Engineer: The target is a putative NrdI-like protein from the Terrabacteria group.

Target sequence: MKIVYASRQGKTKELVQALGFDQTLQIESGQEVVNEPFVLFTYSDKVGETPDLVSQFLERNHQNLQAVVATGSLERHRETFCFGGQKVALKYGVPLLATINGRGSKTDEAKILEALAQLG

Starting minibinder sequence: GKRPVVKVERVGLDEVRLKIYFEDEETGEEINLVGDEPISVSNAIYKVKDLIKDVAEDNEVLREVLEKALKELEELEKEVEKAKSQ

Here is the predicted structure of the unmutated complex.
């Protein structure tokens, strides 16, 4: 399964790296093209917003989106925790596999890998 | 297909649990798209308005269920304000 991720402060990148995926793509411009099924890892921007570069990327790539892992900050944005990724899942009607605080825990990592294995 | 569901569950005087998910008609799977923690009625209204604005523009069914939830929350807000003035 290909993993596409957006990361601003490195926490989402650290989570993706810790999971040890063979095929990853960081969204840098929003103009990237992915012609295969992928799972999106994304942070929330501002107050519970989907990052603009993620929205741009999905405008042309959403047909291959299979699921979302949302990251956020309970410390900074408890009421809108992981809302940026949740909005993606709701907009495109795909599973939200996890809501992760910061970089996530070992328990979070195990749950993500289990959920990914079940996507088939 | 997938069917959007939005439920407002009052869990305190000024708190609700928003349950927003898709129901997969083939498997019955539910995708919880909002955290399970109670939030204030005012924050729930903010969240639902934000969702209607940001994600429901092209999904008439989703917009309808969110607008229904918004109406419920706004009525609850009036009840809460009345209770506070007593």
């Amino acid at each position: 399964m290909k993993i596409v991720y957006a990361s601003r402060q490195g926490k989402t990148k650290e989570l993706v790296q810790a999971l040890g995926f063979d095929q990853t793509l960081q969204i840098e411009s929003g103009q990237e093209v992915v012609n295969e099924p992928f799972v999106l890892f994304t942070y929330s921007d501002k107050v519970g917003e989907t990052p603009d570069l993620v929205s741009q990327f999905l405008e042309r790539n959403h047909q291959n989106l299979q699921a979302v892992v949302a990251t956020g900050s309970l410390e900074r944005h408890r009421e809108t925790f992981c809302f940026g990724g949740q909005k993606v899942a709701l907009k495109y009607g795909v599973p939200l596999l996890a809501t992760i605080n910061g970089r996530g825990s070992k328990t979070d990592e195990a749950k993500i890998l289990e959920a990914l294995a079940q996507l088939g | 297909g997938k069917r959007p569901v939005v439920k407002v569950e009052r869990v305190g005087l000024d708190e609700v649990r928003l349950k927003i998910y898709f129901e997969d008609e083939e498997t019955g799977e539910e995708i919880n798209l909002v955290g399970d923690e109670p939030i204030s009625v005012s924050n729930a209204i903010y969240k639902v308005k934000d969702l209607i604005k940001d994600v429901a523009e092209d999904n008439e069914v989703l917009r309808e269920v969110l607008e229904k939830a918004l109406k419920e929350l706004e009525e609850l807000e009036k009840e809460v304000e009345k209770a506070k003035s007593q």

Analyst: All structures and binding effects here are computed predictions, not experimental measurements.

Engineer: The first mutant is E37D, at a binder loop glutamate with no steady target contact. What happens?

Analyst: It is predicted to be harmless, with no real gain. Aspartate also stays clear of the target, which probably explains why the shortening matters little. The starting design remains the parent.

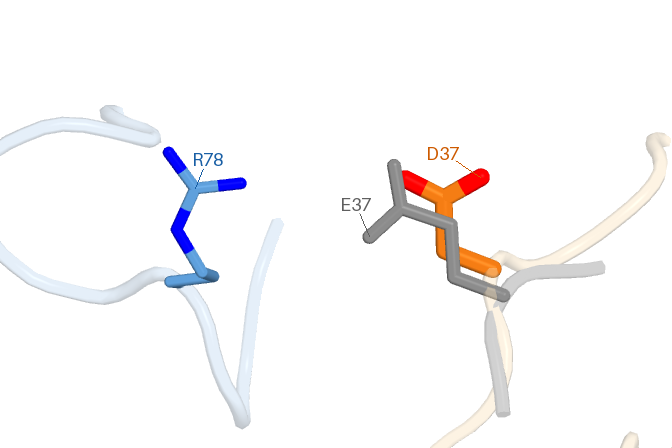
E37D near target Arg78, with the old side chain gray, the new one orange and target residues blue. Each close-up shows one of several predicted models, with close polar atoms joined by dashes; the discussion ignores those that don't recur across predictions.

Engineer: In the binder's first helix, Asn43 rests against target Glu79. What about N43T?

Analyst: That is predicted to be helpful, and the mutant becomes the parent. Threonine keeps the contact and adds a hydrogen bond to Glu79. In the adjoining binder loop, Ile39 now touches that glutamate, and Ser40 hydrogen-bonds to it through backbone and side chain. The compact threonine seems to let this whole stretch settle around Glu79.

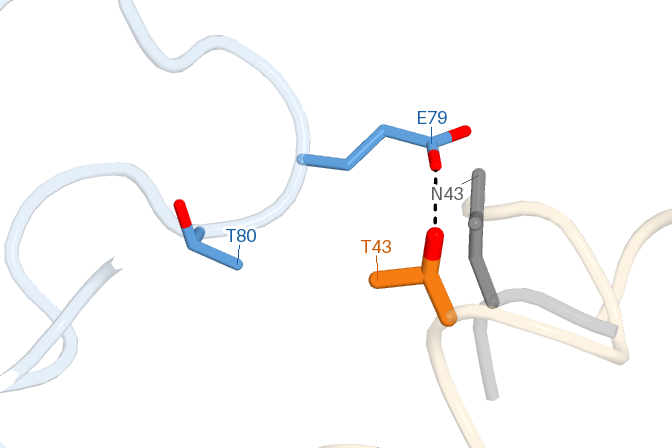
N43T with target Glu79 and Thr80.

Engineer: And T43K, replacing the threonine that touches and bonds to target Glu79?

Analyst: It is predicted to be very harmful. Lysine still touches Glu79, but the hydrogen bond goes, as do the contacts from binder Ile39 and Ser40. Binder Asp54 gains packing against target Lys87. Despite its complementary charge, lysine is probably too long for this spot.

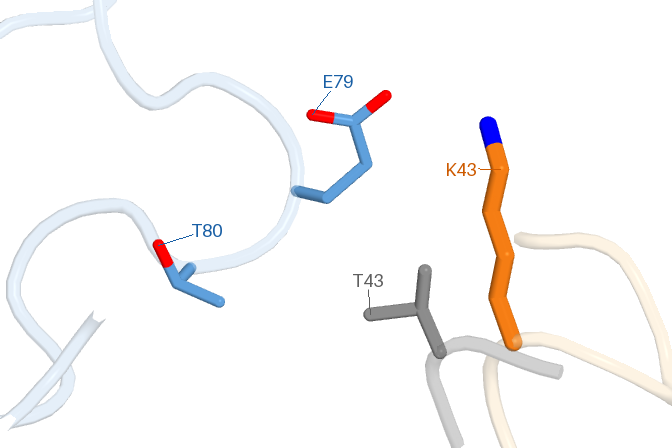
T43K with target Glu79 and Thr80.

Engineer: Binder Lys47 hydrogen-bonds to the target's Glu79 backbone and lies against Thr80 and Phe83. Binder Asp50 touches Phe83 too, and forms a salt bridge with target Lys87. How does K47L+D50P fare?

Analyst: The pair is predicted to be severely harmful. No reliable bound arrangement emerges, so there are no new contacts to describe. Proline may disrupt the helix, and leucine's side chain cannot hydrogen-bond, but their effects can't be separated.

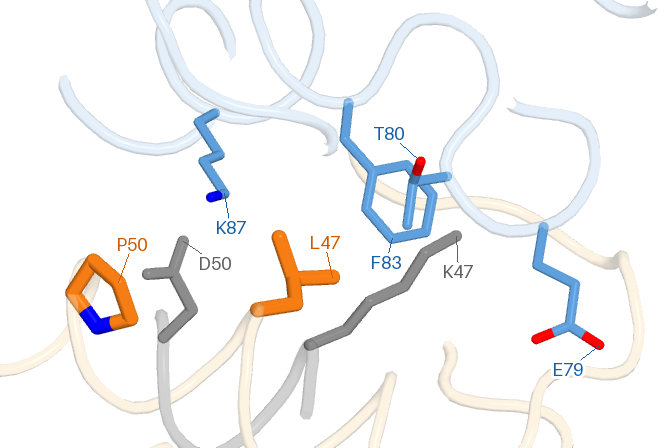
K47L+D50P with target Glu79, Thr80, Phe83 and Lys87.

Engineer: I20L+L62V changes binder residues in the second strand and second helix, both touching target Leu90. What follows?

Analyst: This mutant is predicted to be harmful. Binder Leu20 only grazes Leu90, and Val62 loses steady contact. Binder Lys2 gives up its hydrogen bond to the target's Gly93 backbone, though the binder's Asp54 backbone gains one to target Lys91. Looser hydrophobic packing around Leu90 may be responsible, through either edit or both.

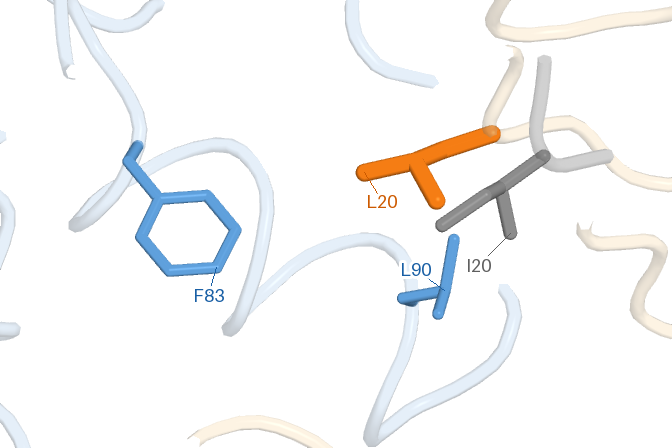
I20L with target Phe83 and Leu90.

Engineer: Binder Tyr46, in the first helix, leans on target Val47 and Thr80 and hydrogen-bonds to that valine's backbone. What does Y46V do?

Analyst: It is predicted to be harmful. The new valine has no lasting target contact, and binder Ile39 and Ser40 let go of target Glu79. Tyrosine's reach and hydroxyl probably help hold this region against the target's loops.

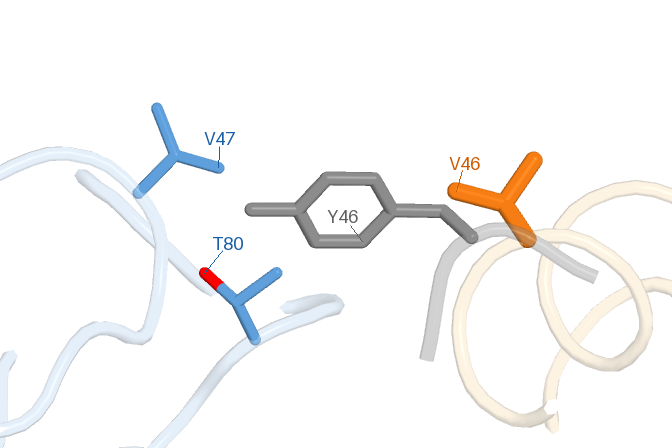
Y46V with target Val47 and Thr80.

Engineer: What about F22M? Phe22, in the binder's second strand, touches target Leu90 and Gly93.

Analyst: The edit is predicted to be harmless but brings no advantage, so it isn't kept. Methionine merely brushes Leu90, suggesting that the ring's fuller contact contributes little.

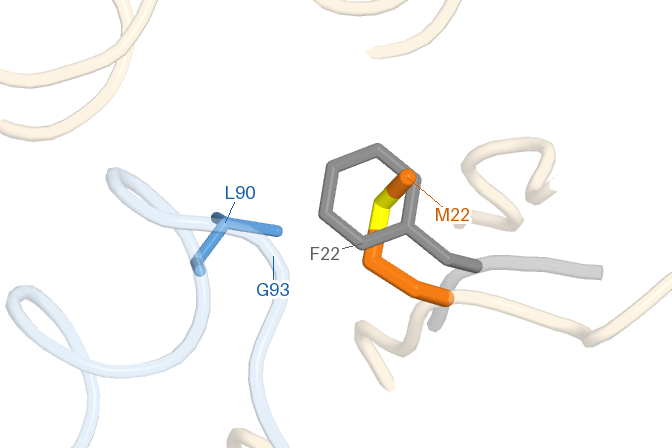
F22M with target Leu90 and Gly93.

Engineer: Next is I31R+K47F. Ile31, in the binder's third strand, touches target Pro95, while binder Lys47 meets target Glu79, Thr80 and Phe83.

Analyst: Together they are predicted to be harmful. Arginine still touches Pro95. Phenylalanine lies against target Phe83 and Lys87, without the Glu79 bond or Thr80 contact. The binder also loses Lys2's bond to target Gly93, Ser40's backbone bond to Glu79 and Asp50's contact with Phe83. Removing the lysine is a plausible cause, though neither edit is isolated.

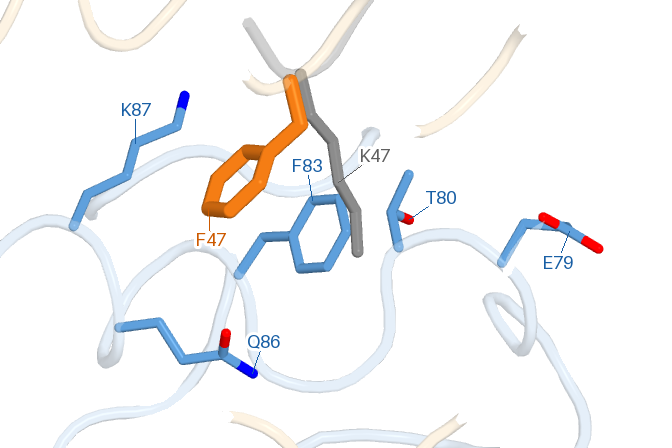
K47F with target Glu79, Thr80, Phe83, Gln86 and Lys87.

Engineer: The binder's third-strand Leu33 sits against target Ala89 and Leu90, and its first-helix Val55 against target Lys87, Leu90 and Lys91. How does L33K+V55W compare?

Analyst: It is predicted to be harmful. The new lysine makes no steady contact, tryptophan keeps only Leu90 and Lys91, and binder Leu62 leaves Leu90. Binder Asn32 does gain contact with target Pro95 and bonds to the backbone of target Val94 and Leu96. Those gains apparently can't offset poorer packing on the target helix, whichever edit causes it.

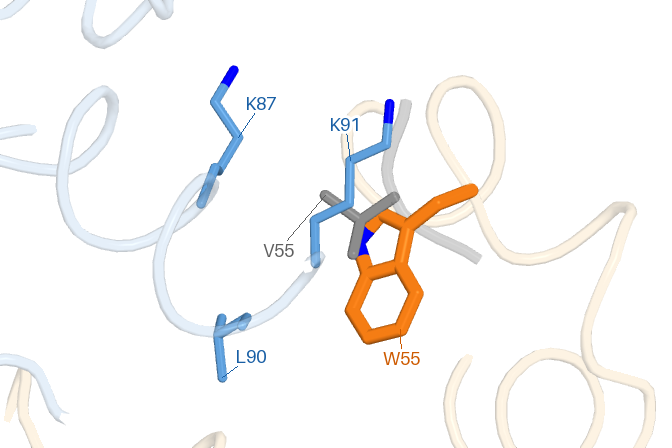
V55W with target Lys87, Leu90 and Lys91.

Engineer: What about I31L alone, at the binder isoleucine touching target Pro95?

Analyst: That is predicted to be neutral, and the parent stays. Leucine loses steady target contact. Binder Val34 picks up target Leu90 as binder Leu62 leaves it, and binder Phe22 parts from target Gly93. The lost contacts appear dispensable or easily compensated.

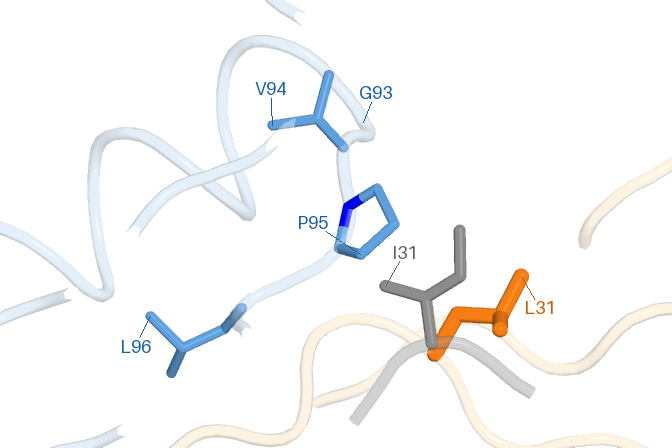
I31L with target Gly93, Val94, Pro95 and Leu96.

Engineer: K47G removes the binder side chain that meets target Glu79, Thr80 and Phe83. What is the result?

Analyst: It is predicted to be very harmful, and the binder can no longer be placed with confidence. Glycine offers no side chain for those contacts and may also loosen the helix.

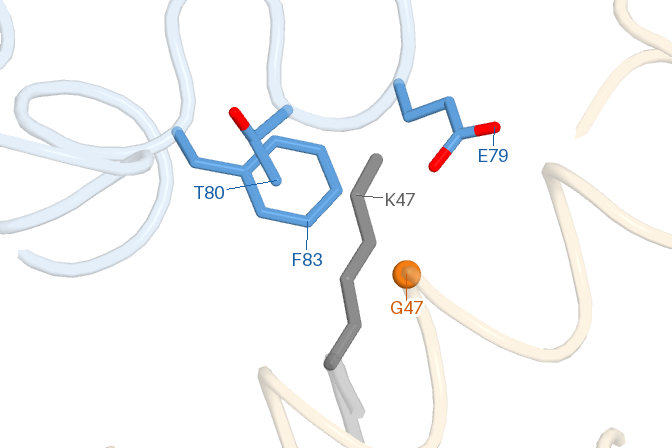
K47G with target Glu79, Thr80 and Phe83.

Engineer: And K47T, putting a small polar residue against those same target residues?

Analyst: This too is predicted to be strongly harmful. Threonine retains only target Phe83. Hydrogen bonds also vanish from binder Lys2, Ser40 and Tyr46 to target Gly93, Glu79 and Val47, respectively. Threonine is probably too short to span the target's helix and neighboring loop.

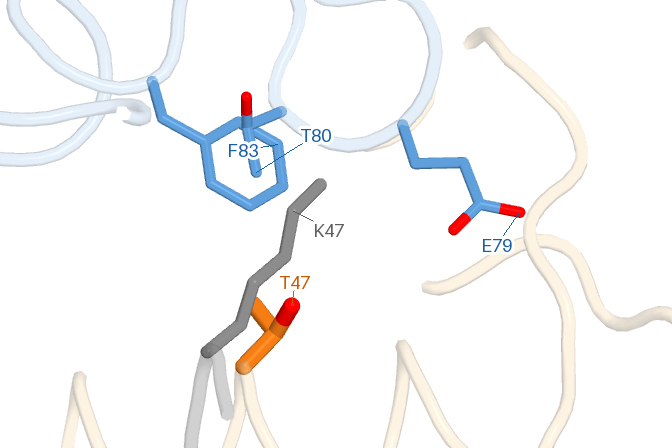
K47T with target Glu79, Thr80 and Phe83.

Engineer: Leu51, in the binder's first helix, nestles among target Phe83, Lys87 and Leu90. What does L51E do?

Analyst: Glutamate there is predicted to be severely harmful, leaving no dependable model of the complex. Although Lys87 is nearby, burying a charge against phenylalanine and leucine probably costs more than a salt bridge could repay.

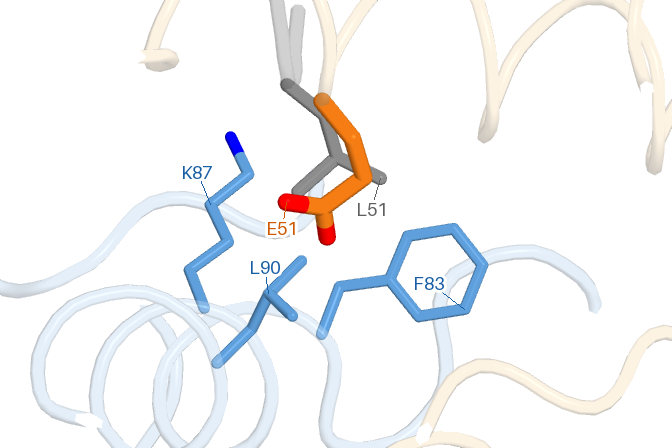
L51E with target Phe83, Lys87 and Leu90.

Engineer: How about K47Q, at the binder lysine that bonds to target Glu79 and touches Thr80 and Phe83?

Analyst: It is predicted to be very harmful. Glutamine keeps the bond to the Glu79 backbone and the Phe83 contact, but loses Thr80, while binder Ile39 and Ser40 disengage from Glu79. So that bond alone seems insufficient. Lysine's length and its positive charge near the glutamate may both matter.

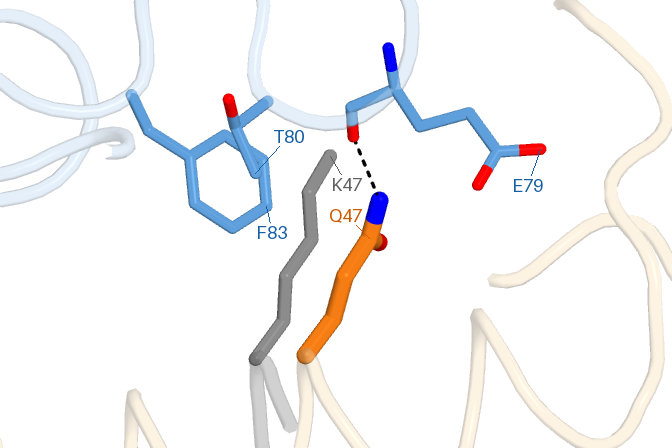
K47Q with target Glu79, Thr80 and Phe83.

Engineer: L33Y changes the binder leucine lying against target Ala89 and Leu90. How does it fare?

Analyst: It is predicted to be very helpful, and this mutant becomes the parent. Tyrosine keeps both contacts and hydrogen-bonds to the target's Val94 backbone, while its own backbone bonds to target Gln86. Binder Lys2 and Phe22 lose their contacts with target Gly93. The ring likely preserves hydrophobic packing while carrying a hydroxyl within reach of the target loop.

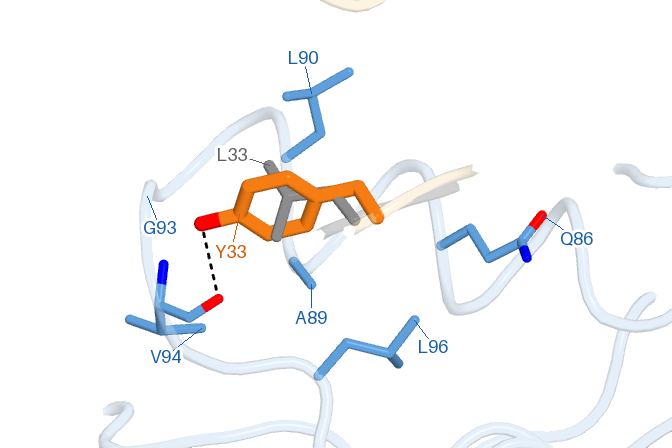
L33Y with target Gln86, Ala89, Leu90, Gly93, Val94 and Leu96.

Engineer: Ser42, in the binder's first helix, has no steady target contact. What about S42E?

Analyst: The edit is predicted to be harmless, without benefit, and isn't carried forward. The new glutamate finds no partner either. Binder Glu15 comes near the like-charged target Glu79, apparently at little cost.

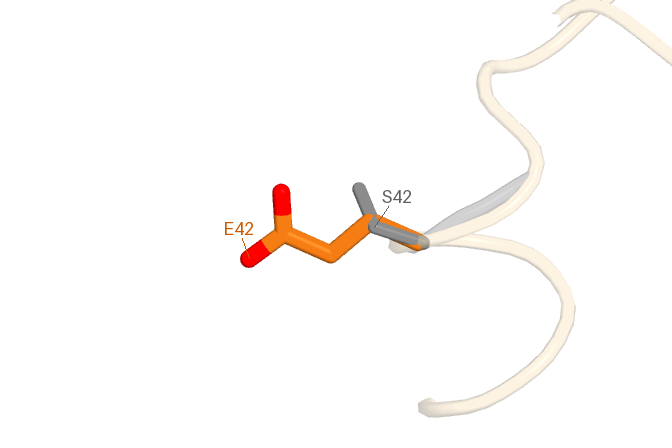
S42E, with no target residue close enough to be drawn.

Engineer: And V34L, where the binder's third-strand valine touches target Gln86?

Analyst: That is predicted to be neutral, so valine stays. Leucine keeps Gln86 and also reaches target Phe83. The contacts don't explain why the extra packing brings no gain.

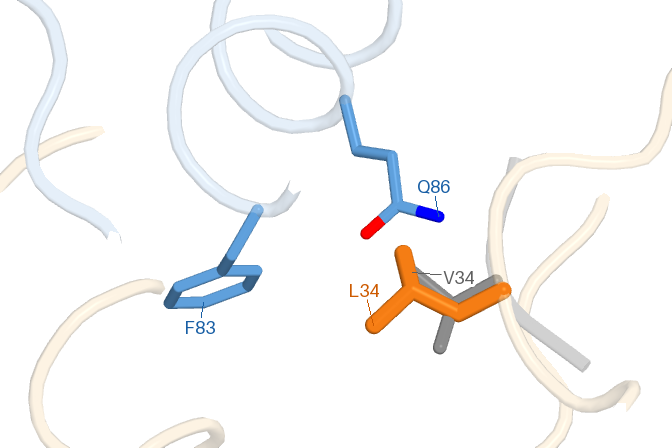
V34L with target Phe83 and Gln86.

Engineer: Binder Ser40 hydrogen-bonds to target Glu79 through both backbone and side chain. What happens with S40K?

Analyst: Lysine is predicted to be harmless there, though no better, and the parent is unchanged. Only the backbone bond remains. The serine hydroxyl may be dispensable, or the positive charge may make up for it.

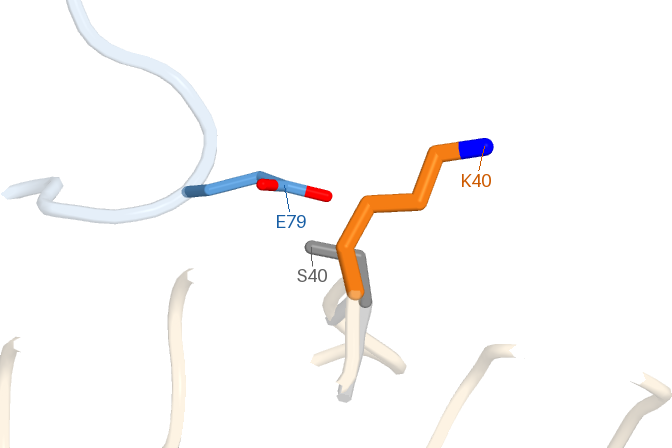
S40K with target Glu79.

Engineer: Glu23, in the binder's second strand, has no steady target contact, while binder Asp50 touches target Phe83 and pairs with Lys87. What does E23V+D50S do?

Analyst: The pair is predicted to be helpful, and both edits are kept. Valine stays off the target. Serine keeps Phe83 and replaces the Lys87 salt bridge with a hydrogen bond, while binder Leu51 loses target Leu90. These contacts don't clearly explain the gain. Valine may suit the strand, or serine may fit better beside Phe83, but neither can be credited alone.

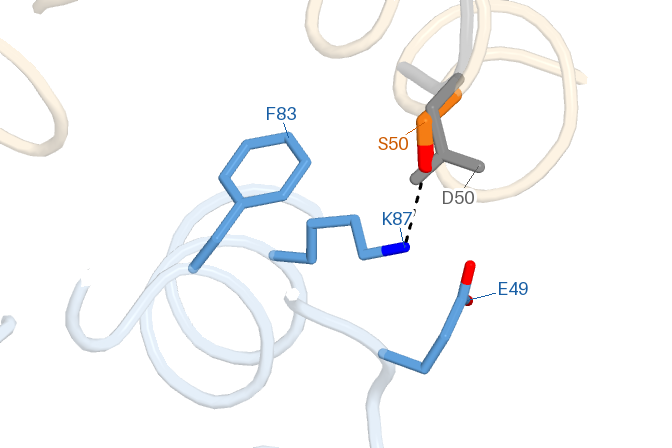
D50S with target Glu49, Phe83 and Lys87.

Engineer: Which design ranks highest overall?

Analyst: The one carrying E23V+L33Y+N43T+D50S, a combination predicted to be very helpful relative to the start, with a confidently modelled interface.

Its sequence: GKRPVVKVERVGLDEVRLKIYFVDEETGEEINYVGDEPISVSTAIYKVKSLIKDVAEDNEVLREVLEKALKELEELEKEVEKAKSQ

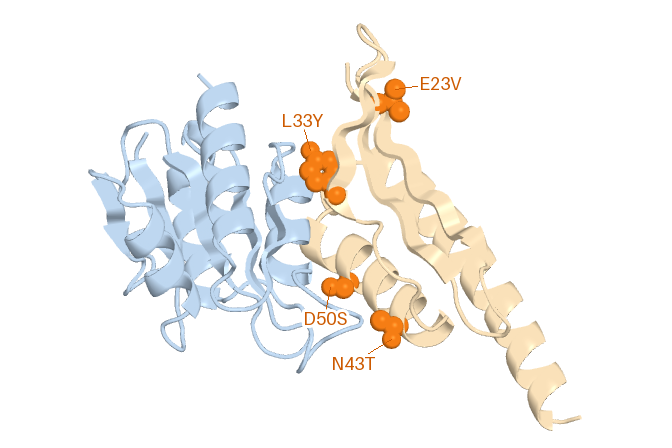
The whole final complex, with the target pale blue, the binder pale orange and the side chains changed by E23V+L33Y+N43T+D50S as orange spheres.

Engineer: What does this target want from a binder?

Analyst: Around the target's Glu79 and Thr80, the predictions favor a compact hydrogen-bonding threonine at binder position 43, a tyrosine at 46 reaching target Val47, and a long, positive lysine at 47. The binder's Ile39 and Ser40 backbone complete the hold on Glu79.

Along the target helix from Phe83 to Lys91, they favor hydrophobic binder residues, most clearly Leu51, with Ile20 and Val55 supported only by paired edits. Binder position 33 does best with tyrosine, which combines packing on target Ala89 and Leu90 with a bond to the Val94 backbone. A small polar serine at binder position 50 is favored alongside Val23.

In the binder, the predictions argue against replacing Lys47, shrinking Tyr46 to valine, or placing lysine at 43 or glutamate at 51. Proline at 50 and lysine at 33 are also suspect, though each appears only in a pair. The single edits at 22, 31, 34, 37, 40 and 42 make little predicted difference.